Nanobody mutations against Sulfobacillus RecO

The target is the DNA repair protein RecO from Sulfobacillus, possibly a single domain of it: MAQYQDHMLILKSRPYREADLLLTLFGIKSGKIGAVAKGARRPKSRLAGIYPLSYAVCQIYHGRSNLDTLTAVDLVDGFPSLQKDLDKLSWAMFLADFVDEMFQERDANPAVVPWLIAAWERLGVAPGSLSIALTASWHLLKLAGYTPKWDTCEICHKPPVPPTVVVDWENDVLYCHEHSPASHRENNHYGHFGMEISFGTLRTWQQWMTLDVSKIGNYDAKGLIAEQLFALFGRYVESHIGRMPRSLQFVREVENMVEKERNKPL

The starting nanobody, numbered sequentially along its chain: DVQLQASGGGSVQAGGSLRLSCVASQNVSSFSELGWYRQVPGSQRERVALILEEWTLYAGSVEGRFTISRDNAKNSIYLQMNNLKPEDSAVYYCRARKGRGYWGQGTQVTVSS

All structures and binding effects described here are computational predictions, not experimental observations.

1. What comes of mutating the binder's glutamate 33 to glycine in CDR1? The design ranks far lower. Glu33 rests against the target's His7, and with glycine no reliable pose emerges. The starting design may depend on that side chain for support, and it remains the running best.

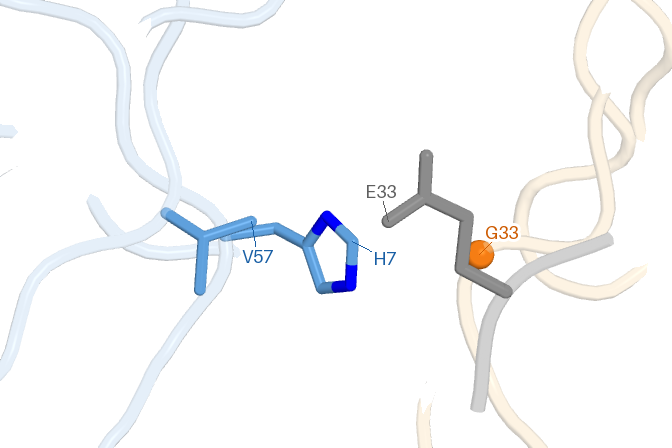
Glutamate 33 to glycine beside the target's His7 and Val57, with the old side chain gray, the new one orange and target residues blue. These views use one predicted model apiece and draw its polar contacts as dashes; some don't hold up in repeat predictions, and the text doesn't count them.

2. How does arginine 97 to asparagine fare in CDR3? It is predicted to be strongly deleterious. Arg97 lies against the target's Val57 and forms a salt bridge with its Asp74, whereas the mutant cannot be placed with confidence. Asparagine is probably too short to serve both partners.

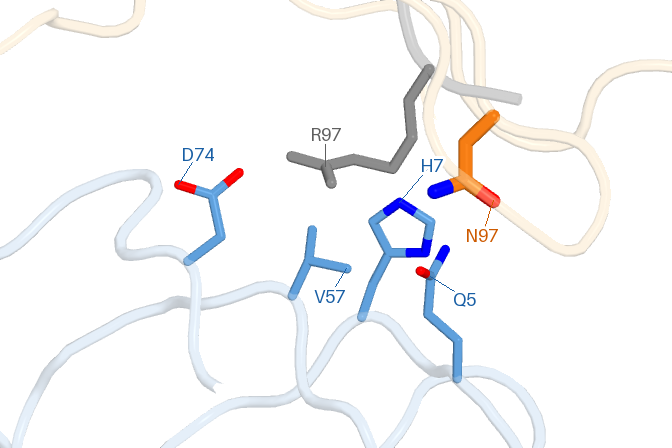
Arginine 97 to asparagine, with the target's Gln5, His7, Val57 and Asp74.

3. What does tyrosine 58 to tryptophan do in CDR2? It gives a poorer predicted binder. Either ring only grazes the target's Glu121, so the extra bulk finds no new surface. The binder's Glu63 gains a salt bridge to the target's Arg122, leaving the decline unexplained by the contacts.

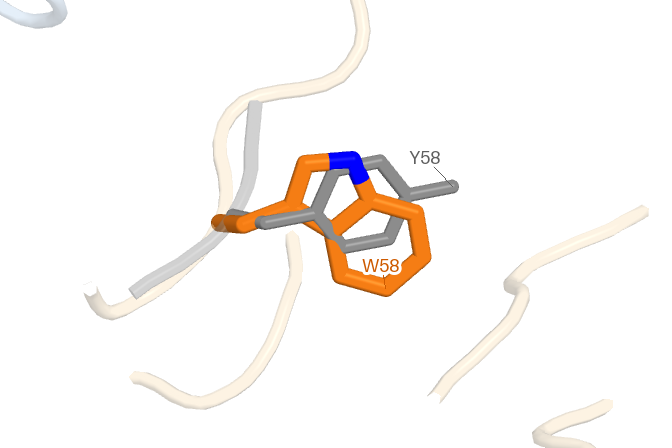
Tyrosine 58 to tryptophan, with no target residue close enough to draw.

4. What follows from glutamate 53 to aspartate in CDR2? The design ranks much lower. Glu53 brushes the target's Ile28 and Lys29, while Asp53 keeps no stable contact, and the binder's Trp55 also loses its packing on Ile28. Since the charge is unchanged, glutamate's extra methylene seems to supply necessary reach.

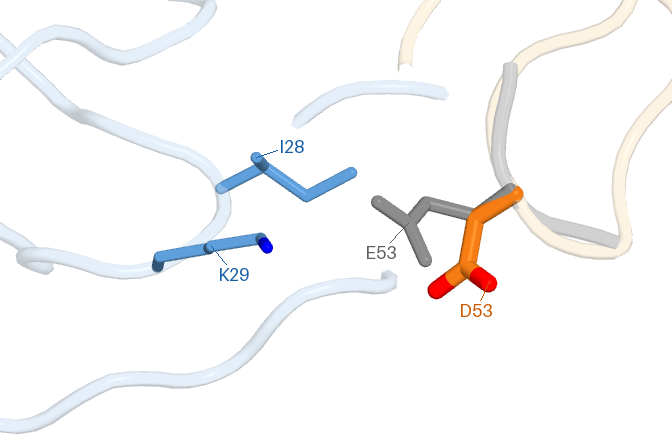
Glutamate 53 to aspartate, with the target's Ile28 and Lys29.

5. What about arginine 97 to tryptophan? This is a better predicted binder and becomes the running best. Trp97 keeps the packing on the target's Val57, adds Val76, and replaces the salt bridge to Asp74 with a hydrogen bond. The indole plausibly suits this patch by offering a broad face to the valines and an NH to the acid. The binder's Ser32 and Glu33 gain hydrogen bonds to the target's His7, though Leu50 of the binder leaves the target's Tyr55.

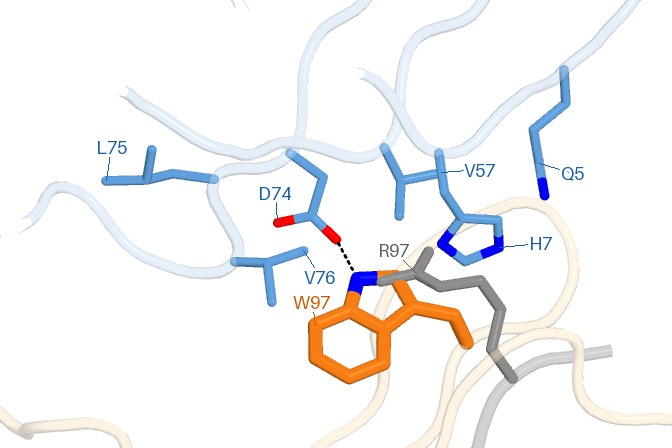
Arginine 97 to tryptophan, with the target's Gln5, His7, Val57, Asp74, Leu75 and Val76.

6. How does tryptophan 97 to tyrosine compare? It ranks far below the running best. Tyr97 retains the target's Val57 and the hydrogen bond to Asp74 but misses Val76. The binder's Tyr37 loses its hydrogen bond to the Val76 backbone, and Ser32 and Glu33 in CDR1 lose packing. A single ring apparently covers too little of the patch.

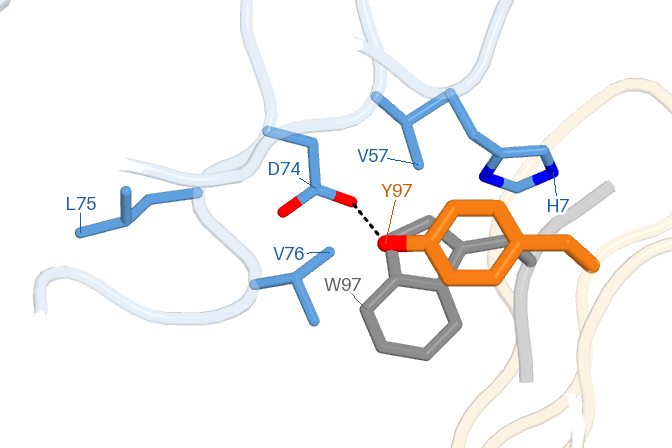
Tryptophan 97 to tyrosine, with the target's His7, Val57, Asp74, Leu75 and Val76.

7. What is the effect of arginine 95 to tyrosine in CDR3? The prediction is strongly deleterious. Arg95 makes a salt bridge with the target's Asp74 and a hydrogen bond to its Leu75 backbone, while the tyrosine variant has no dependable pose. A neutral, rigid ring likely cannot replace a flexible cation that reaches both.

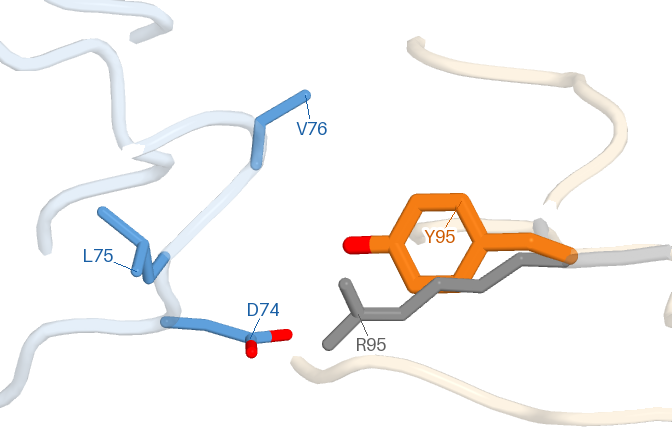
Arginine 95 to tyrosine, laid onto the earlier design's pose, with the target's Asp74, Leu75 and Val76.

8. Where does leucine 50 to valine leave CDR2? The result is a much poorer predicted binder. Leu50 sits against the target's Val76 in the running best, but Val50 holds no lasting contact, presumably because it is shorter. In the binder, Glu33 lets go of the target's Tyr55 and Ser32 loses packing on His7, despite a new salt bridge from Glu63 to the target's Arg122.

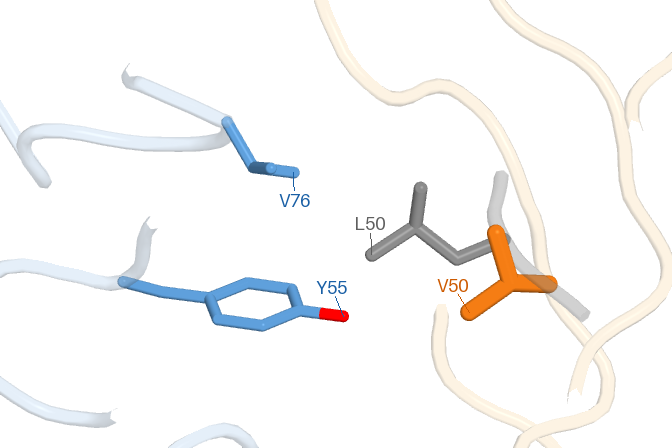
Leucine 50 to valine, with the target's Tyr55 and Val76.

9. What happens with tryptophan 97 to valine? The design ranks far lower. Where Trp97 spans the target's Val57 and Val76 and bonds to Asp74, valine yields no convincing pose. Hydrophobicity alone seems insufficient, as valine has neither the reach nor a side-chain hydrogen-bond donor.

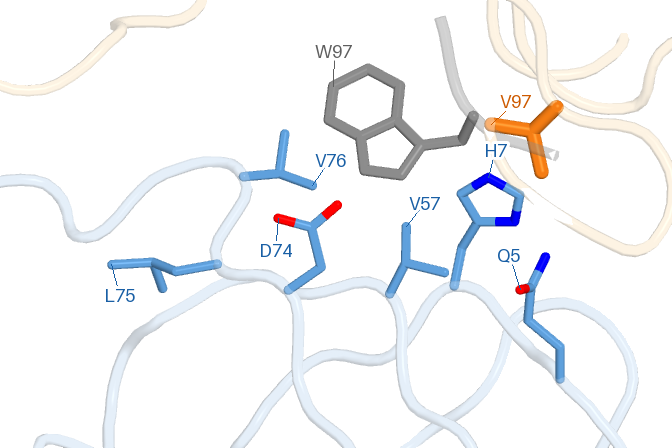
Tryptophan 97 to valine, with the target's Gln5, His7, Val57, Asp74, Leu75 and Val76.

10. How does alanine 59 to tyrosine turn out in CDR2? It is predicted to be highly deleterious. Ala59 makes only glancing contact with the target's Glu121, and with tyrosine the binding arrangement becomes uncertain. The long phenolic side chain may be too large for the space beside this target helix.

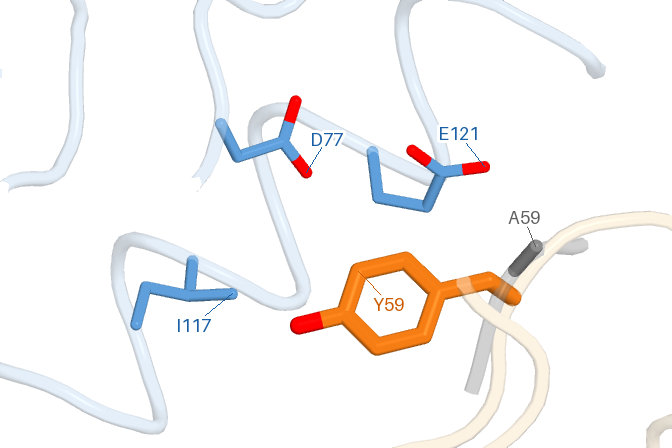
Alanine 59 to tyrosine, with the target's Asp77, Ile117 and Glu121.

11. And glutamate 33 to threonine? The mutant ranks well below the running best, in which Glu33 both packs against and hydrogen bonds to the target's His7 and Tyr55. Threonine leaves no trustworthy pose. It may be unable to make those bonds while still placing branched bulk near the backbone.

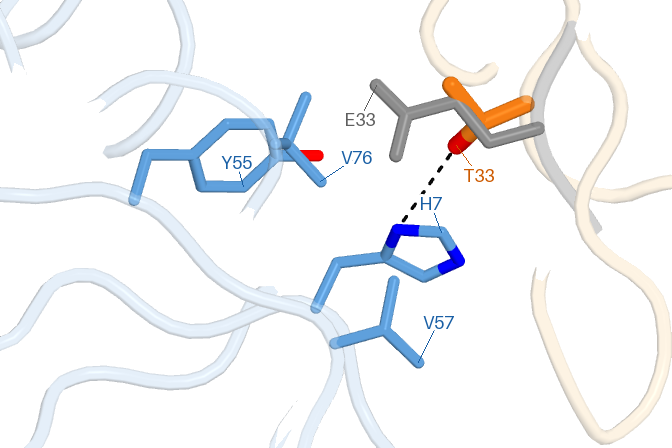
Glutamate 33 to threonine, with the target's His7, Tyr55, Val57 and Val76.

12. What results from serine 32 to threonine in CDR1? It makes a far poorer predicted binder. Ser32 touches and hydrogen bonds to the target's His7, whereas Thr32 keeps only the packing. The binder's Glu33, Tyr37 and Arg47 also lose contacts, although its Leu57 and Glu63 gain some with the target's Ala118 and Arg122, respectively. The added methyl may misalign the hydroxyl and shift the binder.

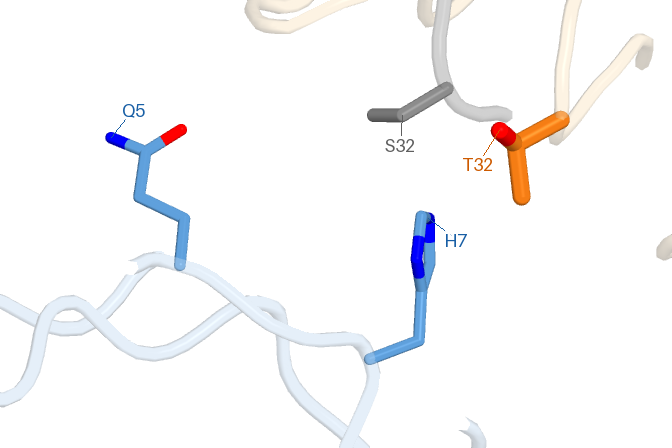
Serine 32 to threonine, with the target's Gln5 and His7.

13. How does alanine 59 to histidine fare? It is predicted to be beneficial, and joins Trp97 in the running best. His59 packs against the target's Glu121, which alanine hardly reaches. A compact, polar imidazole plausibly fills the gap beside the acid without the crowding suspected for tyrosine.

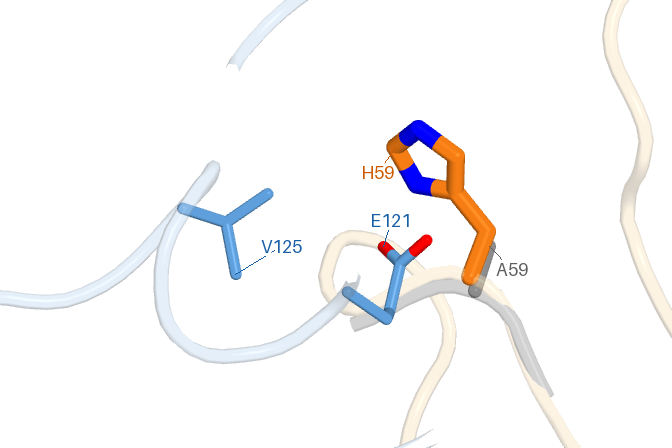
Alanine 59 to histidine, with the target's Glu121 and Val125.

14. What does glutamate 33 to glycine do with Trp97 and His59 in place? The design ranks higher and becomes the running best. Glu33's bonds and packing with the target's His7 and Tyr55 give way to a faint touch on His7, and the binder's Ser32, Arg47 and Leu50 each lose a contact. However, His59 gains a hydrogen bond to the target's Glu121 and packing on Val125, and the binder's Trp55 regains the target's Ile28. Removing the side chain may let the binder settle toward its CDR2 contacts. The reversal from step 1 shows a dependence on background, but neither Trp97 nor His59 can be credited alone.

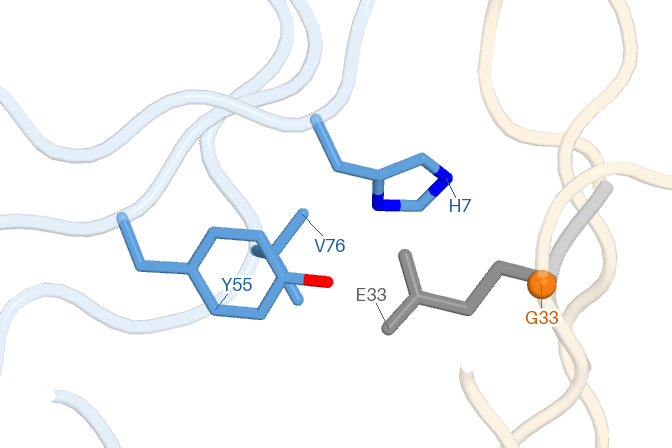
Glutamate 33 to glycine, with the target's His7, Tyr55 and Val76.

15. What comes of glycine 101 to asparagine in CDR3? It ranks much lower. Gly101 hydrogen bonds through its backbone to the target's Asp74, while Asn101 merely leans on that residue. The binder's His59 loses its Glu121 bond and Val125 packing, and its Glu63 parts from the target's Lys215, though its Arg47 recovers a salt bridge to Glu121. A side chain here probably obstructs the backbone's close approach.

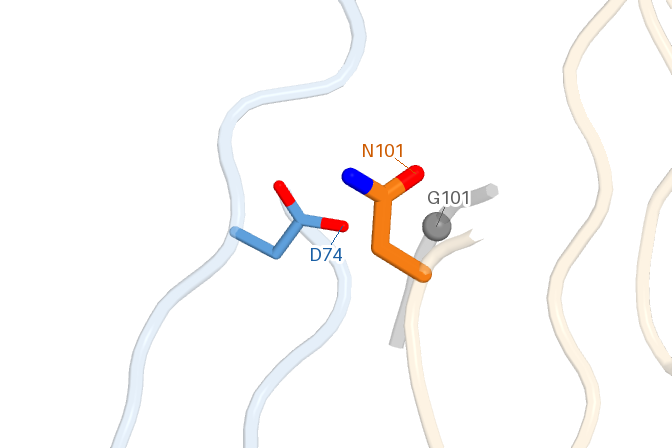
Glycine 101 to asparagine, with the target's Asp74.

16. What about serine 32 to phenylalanine? The mutation is predicted to be strongly deleterious. Serine's hydrogen bond to the target's His7 is replaced by a backbone bond and by packing on Gln5, His7 and Val57. Farther away, the binder's His59 and Glu63 lose the target's Val125 and Lys215, respectively. As with threonine, extra bulk may displace the binder, outweighing any local gain.

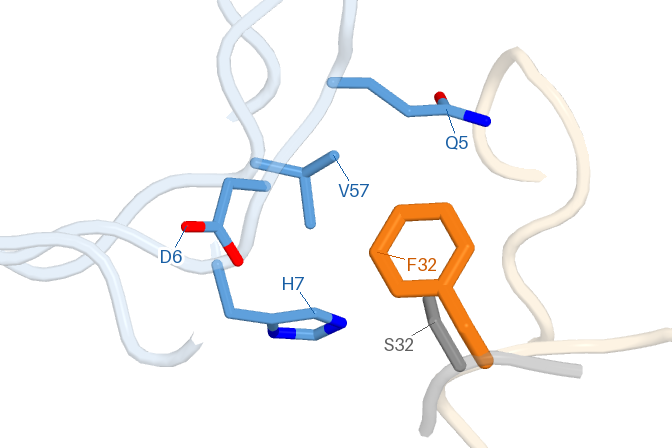
Serine 32 to phenylalanine, with the target's Gln5, Asp6, His7 and Val57.

17. How does histidine 59 to phenylalanine compare? It is a much poorer predicted binder. His59 hydrogen bonds to the target's Glu121 and rests on both it and Val125, but phenylalanine gives no credible pose. Its ring cannot make that bond, and since tyrosine also fares badly despite its hydroxyl, ring size probably matters too.

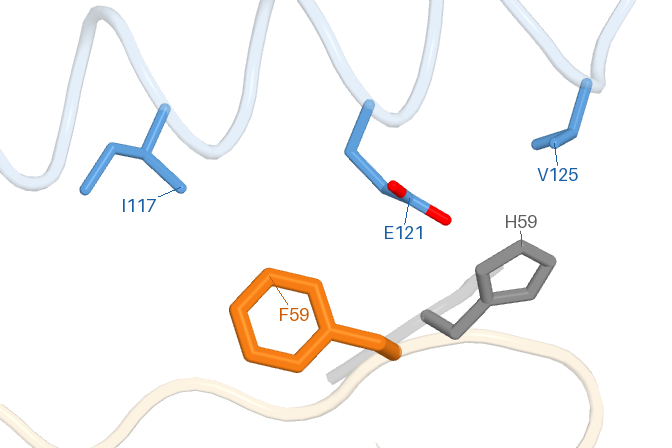
Histidine 59 to phenylalanine, with the target's Ile117, Glu121 and Val125.

The overall best is the design from step 14, which carries Gly33, His59 and Trp97, has a confidently modelled interface and ranks far above the start: DVQLQASGGGSVQAGGSLRLSCVASQNVSSFSGLGWYRQVPGSQRERVALILEEWTLYHGSVEGRFTISRDNAKNSIYLQMNNLKPEDSAVYYCRAWKGRGYWGQGTQVTVSS

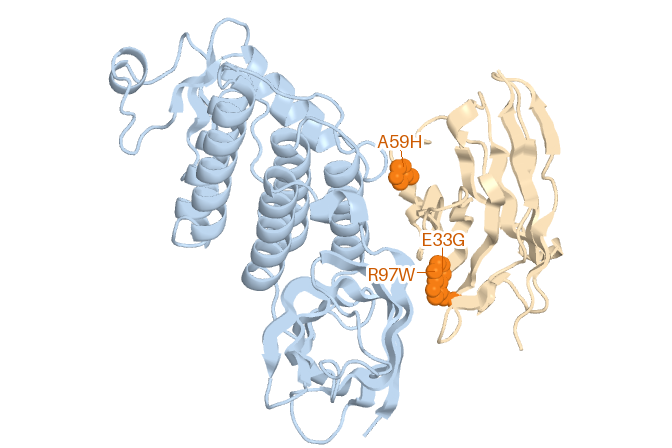
The whole final complex, with the target pale blue, the binder pale orange and the side chains that differ from the start as orange spheres.

What does this target want from a binder? Along its strands, the predictions favor a broad aromatic with a hydrogen-bond donor at binder position 97, where tryptophan covers the target's His7, Val57 and Val76 and bonds to Asp74. That acid also takes a salt bridge from the binder's Arg95 and a backbone bond from Gly101. The binder is best served by a small hydroxyl at 32 for the target's His7, and by leucine's length at 50, which finally rests on the target's Tyr55.

At the target's helices and adjoining loops, the predictions favor a compact polar ring at binder position 59, against Glu121 and Val125, and a long acid at 53, reaching Ile28 and Lys29. The binder's Leu52, Trp55 and Leu57 provide hydrophobic packing across the target's Ile28 and the helix from Pro110 to Ile117, while its Arg47 pairs with the target's Asp77, though these binder positions go untested.

The predictions argue against shorter side chains at binder positions 50, 53 and 97, added bulk at 32, 58 and 101, six-membered rings at 59, tyrosine at 95 and threonine at 33. They favor glycine at 33 only in the design that already holds Trp97 and His59, so a mutation's predicted value depends on the interface around it.